# A three-helix minibinder for a bacterial pre-16S rRNA nuclease

The binder covered an exposed strand on a putative bacterial pre-16S rRNA nuclease, together with nearby loops and helices. This surface offered two phenylalanines, a cluster of prolines and accessible backbone groups, bordered by charged side chains.

Target sequence: MIVLALDPGSRRVGVALSDPGGSFAFPQPPIEVTAGDGHLAAIARLVAERQVERIVVGLPIGLDGREGPAAKSARRFAAAVERATGRPVELFDERFTTTQAHREMIAAGRKRKHRRGAVDSAAAALLLESWLAARQEPHP

Starting binder, 66 residues: DEEEDFERMLKAYSKYYLRKITDEDLGERLLRFVIELAENTENKPYKKVLKELAKKVRKKIKKMRQ

Modelled complex:
């Protein structure tokens, strides 16, 4: 099953894709956010071209489990993506997404930075790897 | 700028995956995936990094076979 992960930012959407077997998640070039719905159309095109079956969106919840403005924005984005693509969209809690190896890789690239498109796609790839790992646990 | 940052991140991610493949089967699956990604993109810098990764994965698989 090919899965698409999206990490929405103000200027760009971070993007990652899985392989069909769910063994790998790899970052894609980010998609520019536009005043219209151009980024939603680009996501829908990618979904159709790559035969994506499921979409994952990061849900940024605080350590206390409370949802702030970022979490509400993520929920609105997920709903818009679901409408645009016709594919199920799952919100995945970002607090439980990173492995130590991923943190080290991203930290090596992120320490001199604020959020950029490259960072968003790396975040999307980390999110997707964590989501894939959670599915390895038996739920049926 | 943003393209250079993406290319740098992608190279770091590539090194991560090279370390992650621990057997021939996982290596073959990664190779197939990377080749497919490279064939399905018109982004030349992205394609270039993917082709480089495919070469490195192929080399690692070959070493595993001895």
């Amino acid at each position: 099953m090919i899965v698409l992960a999206l990490d929405p930012g103000s200027r760009r959407v971070g993007v990652a894709l899985s392989d069909p077997g769910g063994s790998f998640a790899f970052p894609q070039p980010p998609i520019e956010v536009t005043a219209g719905d151009g980024h939603l159309a680009a996501i829908a095109r990618l979904v159709a071209e790559r035969q994506v079956e499921r979409i994952v969106v990061g849900l940024p919840i605080g350590l206390d489990g409370r949802e702030g403005p970022a979490a509400k924005s993520a929920r609105r984005f997920a709903a818009a993506v679901e409408r645009a693509t016709g594919r199920p969209v799952e919100l995945f809690d970002e607090r439980f997404t990173t492995t130590q190896a991923h943190r080290e890789m991203i930290a090596a690239g992120r320490k001199r930075k604020h959020r950029r498109g490259a960072v968003d796609s790396a975040a999307a790839a980390l999110l997707l790897e964590s989501w894939l790992a959670a599915r390895q646990e038996p739920h049926p | 700028d943003e393209e250079e940052d993406f290319e740098r991140m992608l190279k770091a991610y590539s090194k991560y995956y090279l370390r992650k493949i621990t057997d021939e089967d996982l290596g073959e699956r990664l190779l197939r995936f990377v080749i497919e990604l490279a064939e399905n993109t018109e982004n030349k810098p992205y394609k270039k990094v993917l082709k480089e990764l495919a070469k490195k994965v192929r080399k690692k698989i070959k070493k595993m076979r001895q």

At the outset, binder helix 1 lay across target Phe24 to Pro30 and the target helix bearing Glu129. Binder helix 2 covered target Phe24 and Phe26, and helix 3 met target Phe26 to Pro29. All structures and outcomes described here were computed from models of the interface, not measured. Each trial made substitutions in the best binder so far, called the working design, and was compared with it.

Trial 1. Phe6→Leu, Leu26→Val, Leu30→His and Leu37→Ala lowered predicted affinity. Binder Phe6 had rested on target Gln28, Pro29, Pro30 and Ala118, whereas leucine only grazed the last. Binder His30 still met target Phe24, but the shortened residues 26 and 37 lost hold of target Phe24 and Phe26, respectively. Reduced nonpolar packing was the likely cost.

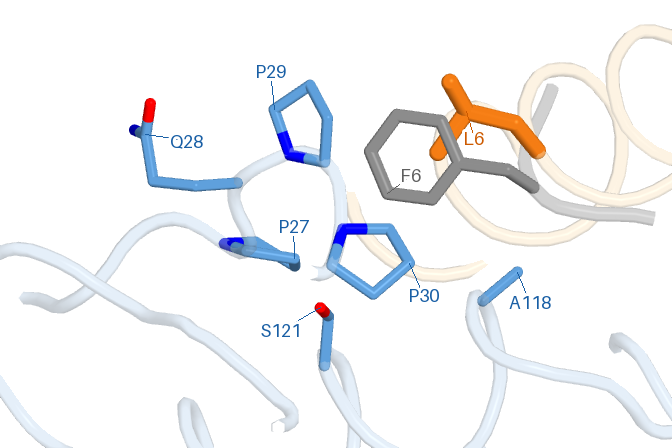
Binder Phe6→Leu beside target Gln28, Pro29 and Pro30, with the old side chain gray, the new one orange and target residues blue. These views use one predicted model apiece and draw its polar contacts as dashes; the text goes by what most predictions agree on, which may be fewer bonds.

Trial 2. Phe33→Arg with Leu50→Tyr was predicted to be severely damaging. Binder Phe33 had spanned target Ser18, Asp19, Phe24 and Phe26, and binder Leu50 had also touched the last of these. The variant could not be placed reliably, but a charge and a bulkier polar ring may have suited this greasy patch poorly.

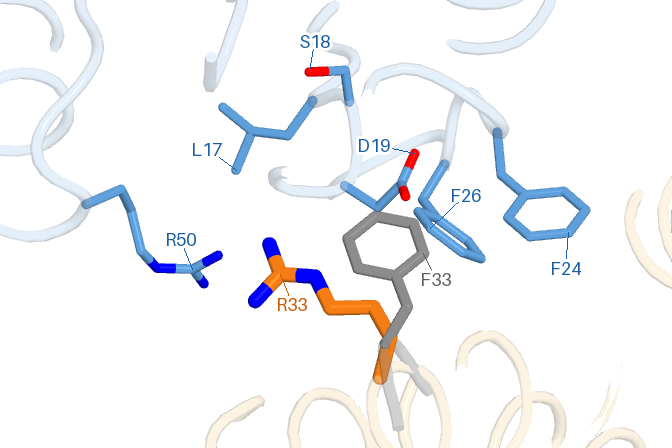
Binder Phe33→Arg with target Ser18, Asp19, Phe24 and Phe26.

Trial 3. Leu10→Ile and Tyr17→Arg raised predicted affinity. Binder Arg17 gave up tyrosine's hydrogen bond to the backbone of target Ala25, but still lay against target Phe24 and Phe26 and replaced a hydrogen bond to target Glu129 with a salt bridge. Binder Ile10 touched only target Pro27, where leucine had also reached target Phe26. The charge pair may have outweighed these losses, and both substitutions were carried forward.

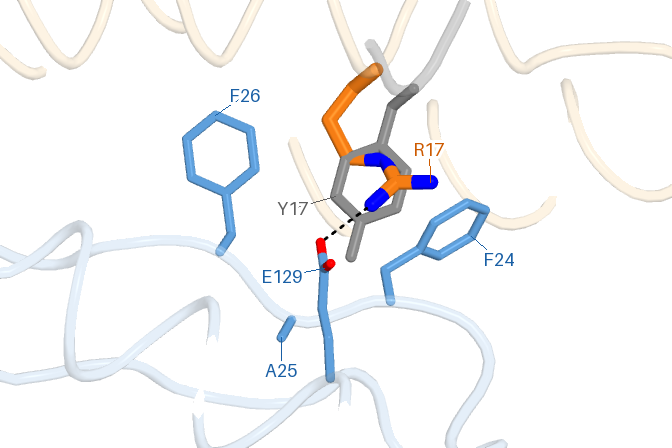
Binder Tyr17→Arg with target Phe24, Ala25, Phe26 and Glu129.

Trial 4. With Arg29→Thr and Phe33→Tyr, predicted affinity was much lower. Binder residue 29 traded a hydrogen bond to target Ser23 for contact with target Phe24, and binder Tyr16 lost its bond to target His102. Binder Tyr33 kept the ring's packing and added hydrogen bonds to the backbone of target Leu17 and Ser18, which perhaps failed to repay the cost of stripping water from its hydroxyl.

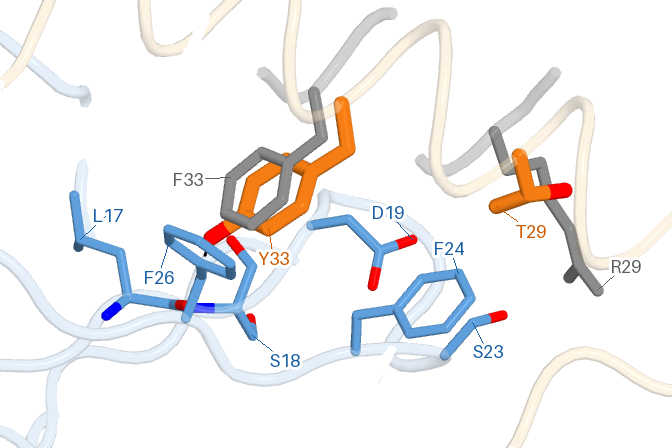
Binder Phe33→Tyr and Arg29→Thr with target Leu17, Ser18, Ser23 and Phe24.

Trial 5. Tyr13→Phe and Asn43→Tyr were predicted to be damaging. Without its hydroxyl, binder residue 13 lost a hydrogen bond to the backbone of target Ala25, although it gained contact with target Met105 and Leu126. Binder Tyr43 met target Pro29 as asparagine had. Either the lost bond or the bulkier loop residue could have been responsible.

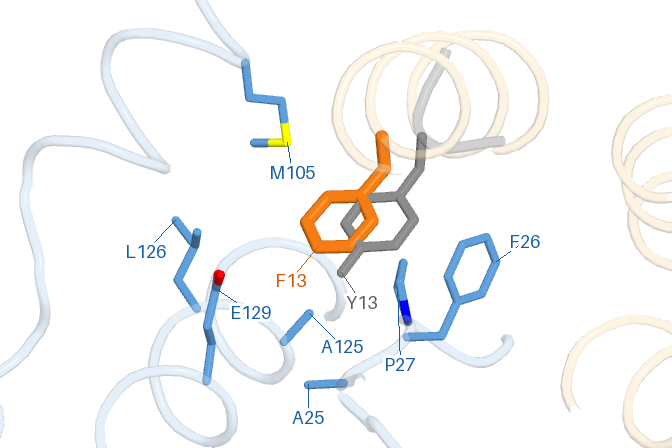
Binder Tyr13→Phe with target Ala25, Met105 and Leu126.

Trial 6. Arg17→Gly with Glu36→Arg sharply reduced predicted affinity. Two salt bridges disappeared, from binder residue 17 to target Glu129 and from binder residue 36 to target Arg50. Glycine also left no side chain to cover the target's phenylalanines and tends to destabilize helices, while the new arginine was probably repelled by target Arg50.

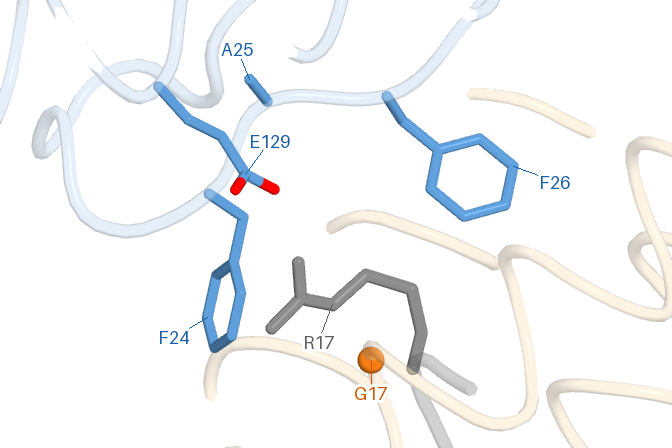
Binder Arg17→Gly with target Phe24, Phe26 and Glu129.

Trial 7. Phe6→Tyr, Ile10→Met, Tyr13→Trp and Leu37→Thr were together predicted to be highly damaging. The replaced residues had lined the target from Ala25 to Pro30. No trustworthy arrangement of the complex emerged, so the loss could not be traced to particular contacts.

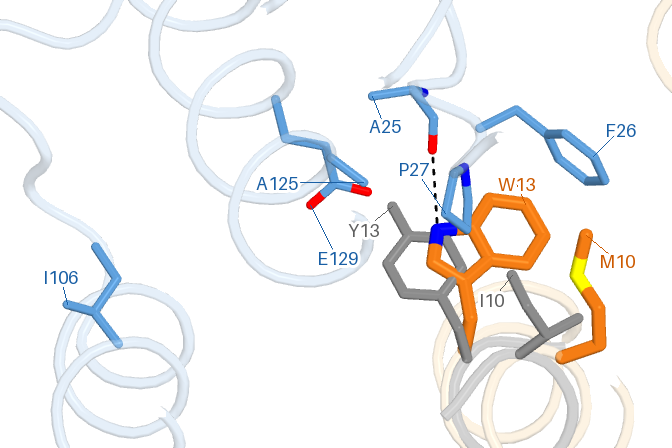
Binder Tyr13→Trp and Ile10→Met with target Ala25, Phe26 and Pro27.

Trial 8. Glu36→Asp and Leu37→Phe gave lower predicted affinity. Binder Asp36 preserved the salt bridge to target Arg50, and binder Phe37 reached beyond target Phe26 to target Leu17, Gln28 and Arg50. Binder Tyr16 lost its hydrogen bond to target His102. The larger ring may have crowded the site, though the contacts gave no clear explanation.

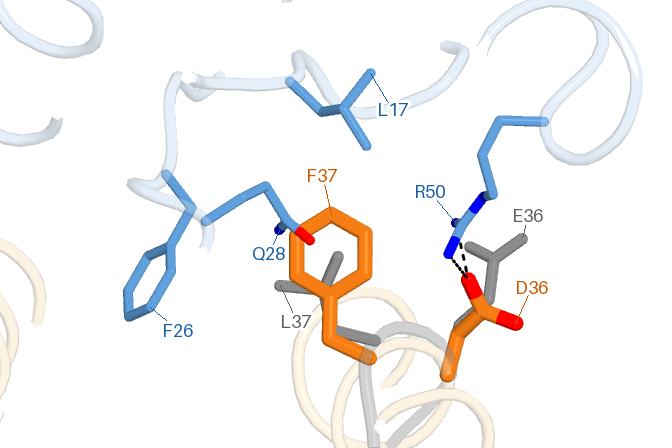
Binder Leu37→Phe and Glu36→Asp with target Leu17, Phe26, Gln28 and Arg50.

Trial 9. After Phe6→Val and Leu37→Trp, predicted affinity fell steeply. The model was too uncertain to show new contacts. Valine was plausibly too short to replace a ring lying along target Gln28 to Pro30, and tryptophan too large for leucine's place beside target Phe26.

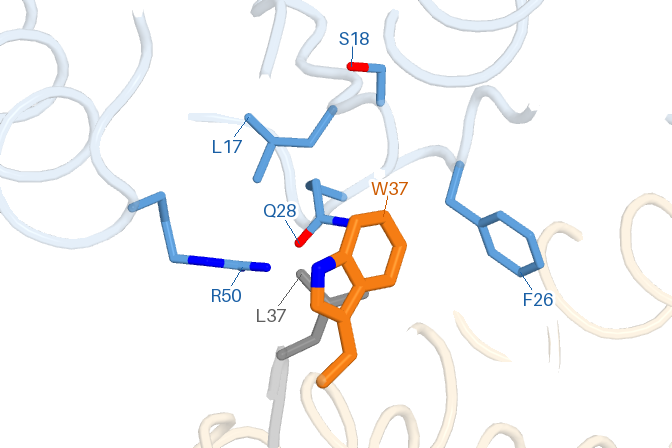
Binder Leu37→Trp with target Leu17, Phe26 and Gln28.

Trial 10. Phe6→Leu, Phe33→Tyr, Leu37→Val and Leu53→Ala were predicted to be very damaging. Again the binder found no dependable position. Three nonpolar side chains had shrunk, which probably thinned the packing on the target's prolines and Phe26, and binder residue 33 carried the same hydroxyl as in trial 4.

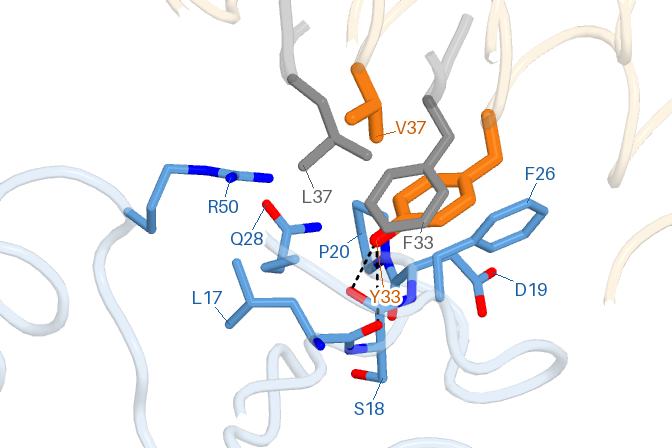
Binder Phe33→Tyr and Leu37→Val with target Ser18, Asp19 and Phe26.

Trial 11. Tyr16→His with Phe33→Asn left predicted affinity far lower. Binder His16 gained a hydrogen bond to target Glu129, but binder Asn33 retained only target Phe26 from the ring's broad footprint. Binder Leu50 and Leu53 lost contact with that residue, and the salt bridge to target Arg50 broke. This suggested that the ring had also helped seat its neighbours.

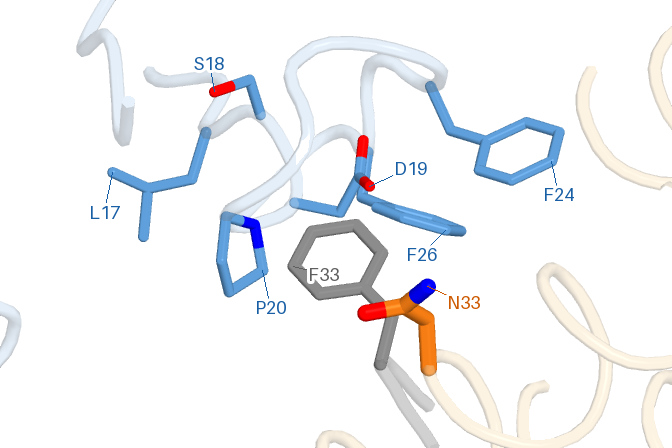
Binder Phe33→Asn with target Ser18, Asp19, Phe24 and Phe26.

Trial 12. Glu36→Asp and Leu53→Phe were predicted to be advantageous. The partners stayed the same, target Arg50 for the acid and target Phe26 for the nonpolar residue. An aromatic ring may have fitted the latter more closely than leucine, though neither substitution was tested alone. Both entered the working design.

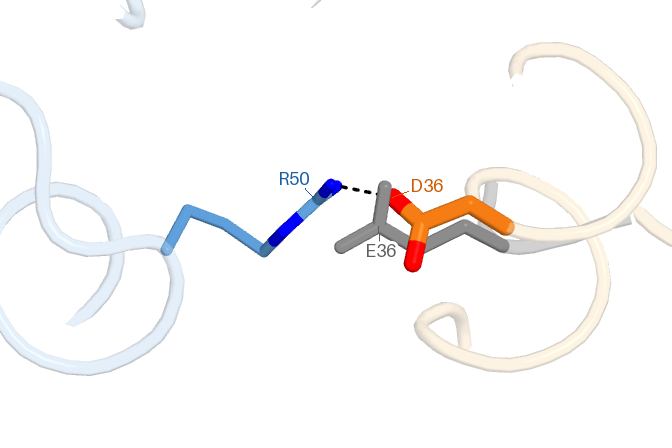
Binder Glu36→Asp with target Arg50.

Trial 13. Met9→Glu and Arg17→Tyr reduced predicted affinity. Binder Glu9 gave up methionine's packing on target Pro27 and Ala118, instead touching target Val119, pairing with target Arg110 and bonding to the backbone of target Ala122. Binder Tyr17 exchanged a salt bridge for hydrogen bonds to target Glu129 and the backbone of target Ala25. The new polar contacts apparently did not make up for what was lost.

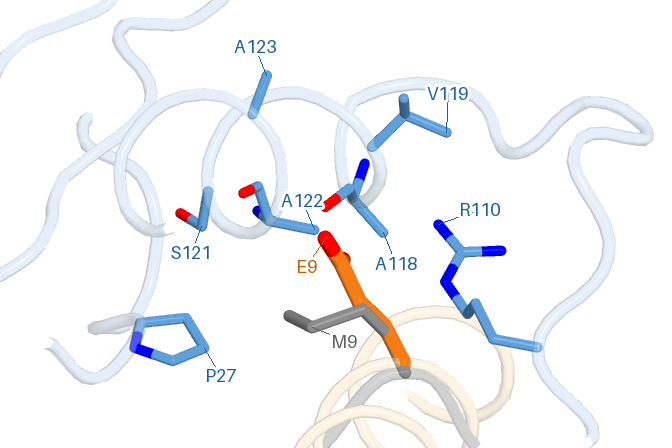
Binder Met9→Glu with target Pro27, Arg110, Val119 and Ala122.

Trial 14. Met9→Glu, Ile10→Ala, Arg17→Tyr and Tyr46→Phe gave higher predicted affinity. Binder Glu9 lay against target Val119 and Ala122, and binder Tyr17 bonded as in trial 13. Binder Ala10 kept contact with target Phe26 but released target Pro27, which binder Phe6 now reached, along with target Ser121. Binder Phe46 lost hydrogen bonds to target Pro27 and Gln28 but joined the cluster around target Phe26. Only binder Ala10 and Phe46 distinguished this variant from the previous one, so one or both reversed the outcome, perhaps by allowing closer seating. All four substitutions were carried forward.

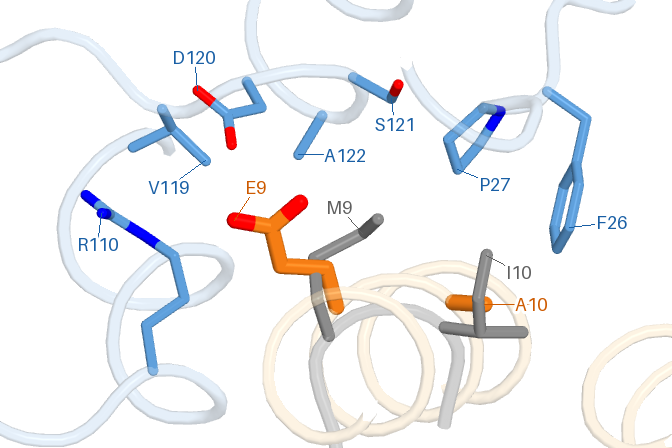
Binder Met9→Glu and Ile10→Ala with target Phe26, Pro27, Val119 and Ala122.

Trial 15. Glu2→Pro, Arg8→Gly, Tyr13→Phe and Ser14→Ala were predicted to be tolerated, with little net change. Binder residue 2 lost its salt bridge to target Arg12, and binder Gly8 and Ala14 only brushed the target. Binder Phe13 lost a hydrogen bond to target Glu129 but added packing on target Met105 and Ala122, which may have compensated. The working design stayed as it was.

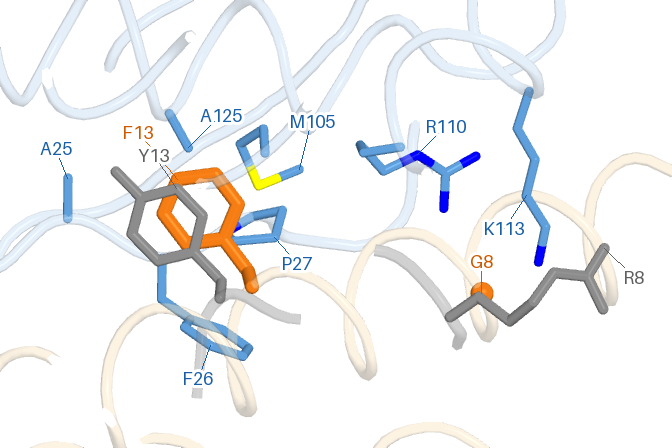
Binder Tyr13→Phe and Arg8→Gly with target Phe26, Pro27, Met105 and Arg110.

Trial 16. Glu2→Tyr, Phe6→Leu, Arg8→Asp and Ala10→Met greatly lowered predicted affinity. The salt bridge to target Arg12 vanished, and binder Leu6 only skimmed target Pro29 and Pro30, where the ring had packed broadly. Binder Asp8 made little contact. Binder Met10 reached target Pro27, seemingly too small a gain to offset the losses.

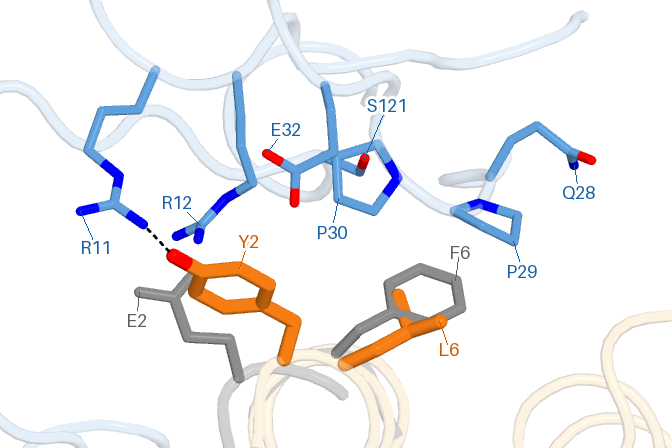
Binder Phe6→Leu and Glu2→Tyr with target Arg12, Pro29 and Pro30.

Trial 17. Asp5→Glu with Tyr13→Phe left predicted affinity essentially unchanged. Binder Glu5 formed a new salt bridge to target Arg115, and binder Phe13 traded a hydrogen bond for packing as in trial 15. Charge pairs exposed to water often contribute little, which may have applied here. Neither substitution was kept.

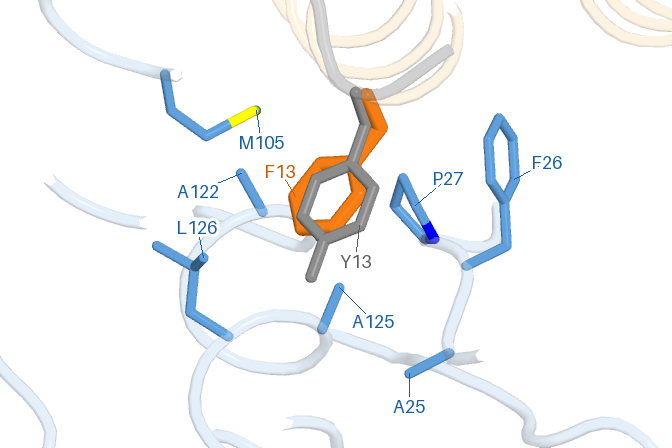
Binder Tyr13→Phe with target Met105, Ala122, Ala125 and Leu126.

Trial 18. Glu2→Trp and Ala10→Trp were predicted to be strongly damaging. Binder residue 2 left target Arg12 for target Pro29 and Pro30, and binder Trp10 bonded to the backbone of target Pro27. Meanwhile, binder Phe6 lost target Ser121 and binder Tyr13 lost packing on target Phe26 and Glu129, suggesting that the large rings displaced their neighbours.

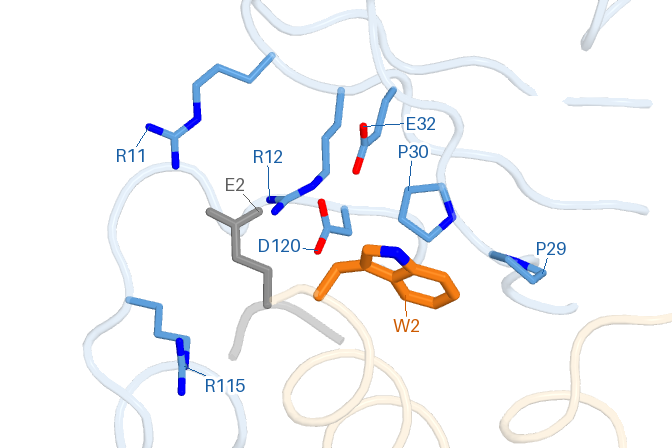
Binder Glu2→Trp with target Arg12, Pro29 and Pro30.

Trial 19. With Asp5→Asn, Phe6→Tyr, Glu9→Leu and Arg29→Gln, predicted affinity was much lower. Each made new contacts: binder Asn5 with target Arg116, binder Tyr6 with the backbone of target Pro27 and Gln28, binder Leu9 with target Pro27, Ala118 and Ser121, and binder Gln29 with target Ser23. However, binder Tyr13 lost target Leu126 and Glu129. That shift, or burial of the new hydroxyl, may have outweighed the gains.

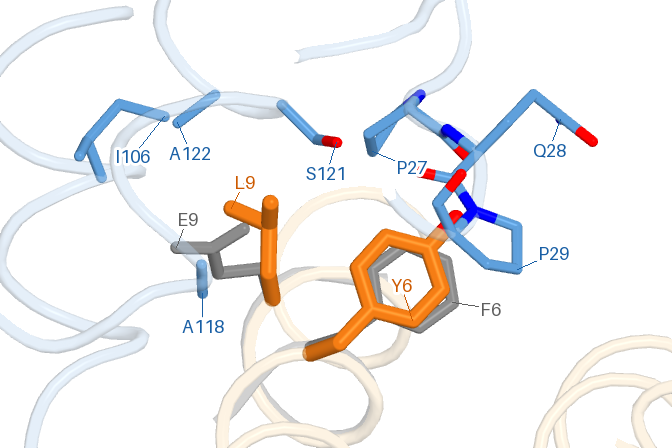
Binder Phe6→Tyr and Glu9→Leu with target Pro27, Gln28, Ala118 and Ser121.

The best design overall came from trial 14, and its predicted affinity was far higher than that of the starting binder. It carried Met9→Glu, Leu10→Ala, Glu36→Asp, Tyr46→Phe and Leu53→Phe, with binder residue 17 back at its original tyrosine.

Final binder: DEEEDFEREAKAYSKYYLRKITDEDLGERLLRFVIDLAENTENKPFKKVLKEFAKKVRKKIKKMRQ

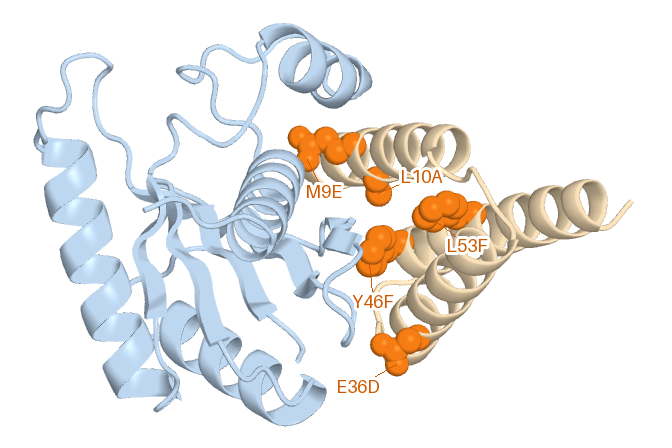
The whole final complex, with the target pale blue, the binder pale orange and side chains that differ from the start as orange spheres.

The predictions favored a nonpolar enclosure for target Phe24 and Phe26, built from binder Phe33, Phe46 and Phe53 and leucines 26, 30, 37 and 50, with binder Phe6 lying along the target's prolines. At the border, they favored binder tyrosines 13, 16 and 17 around target Glu129, and acids at binder positions 2 and 36 facing target Arg12 and Arg50. Some choices depended on their neighbours: arginine also served at binder position 17, phenylalanine was tolerated at 13 in the later designs, and glutamate at 9 was retained only alongside alanine at 10 and phenylalanine at 46.

Because substitutions always came in groups, the warnings are inferences. Predicted affinity fell in every variant that replaced binder Phe6 or Phe33, even with tyrosine, or made binder Leu37 larger or smaller. The predictions also disfavored sets that put methionine or tryptophan at binder position 10, or broke the salt bridges to target Arg50 and Glu129 together. Above all, they favored preserving the fit around the target's phenylalanines and prolines over adding bulk or hydrogen bonds there.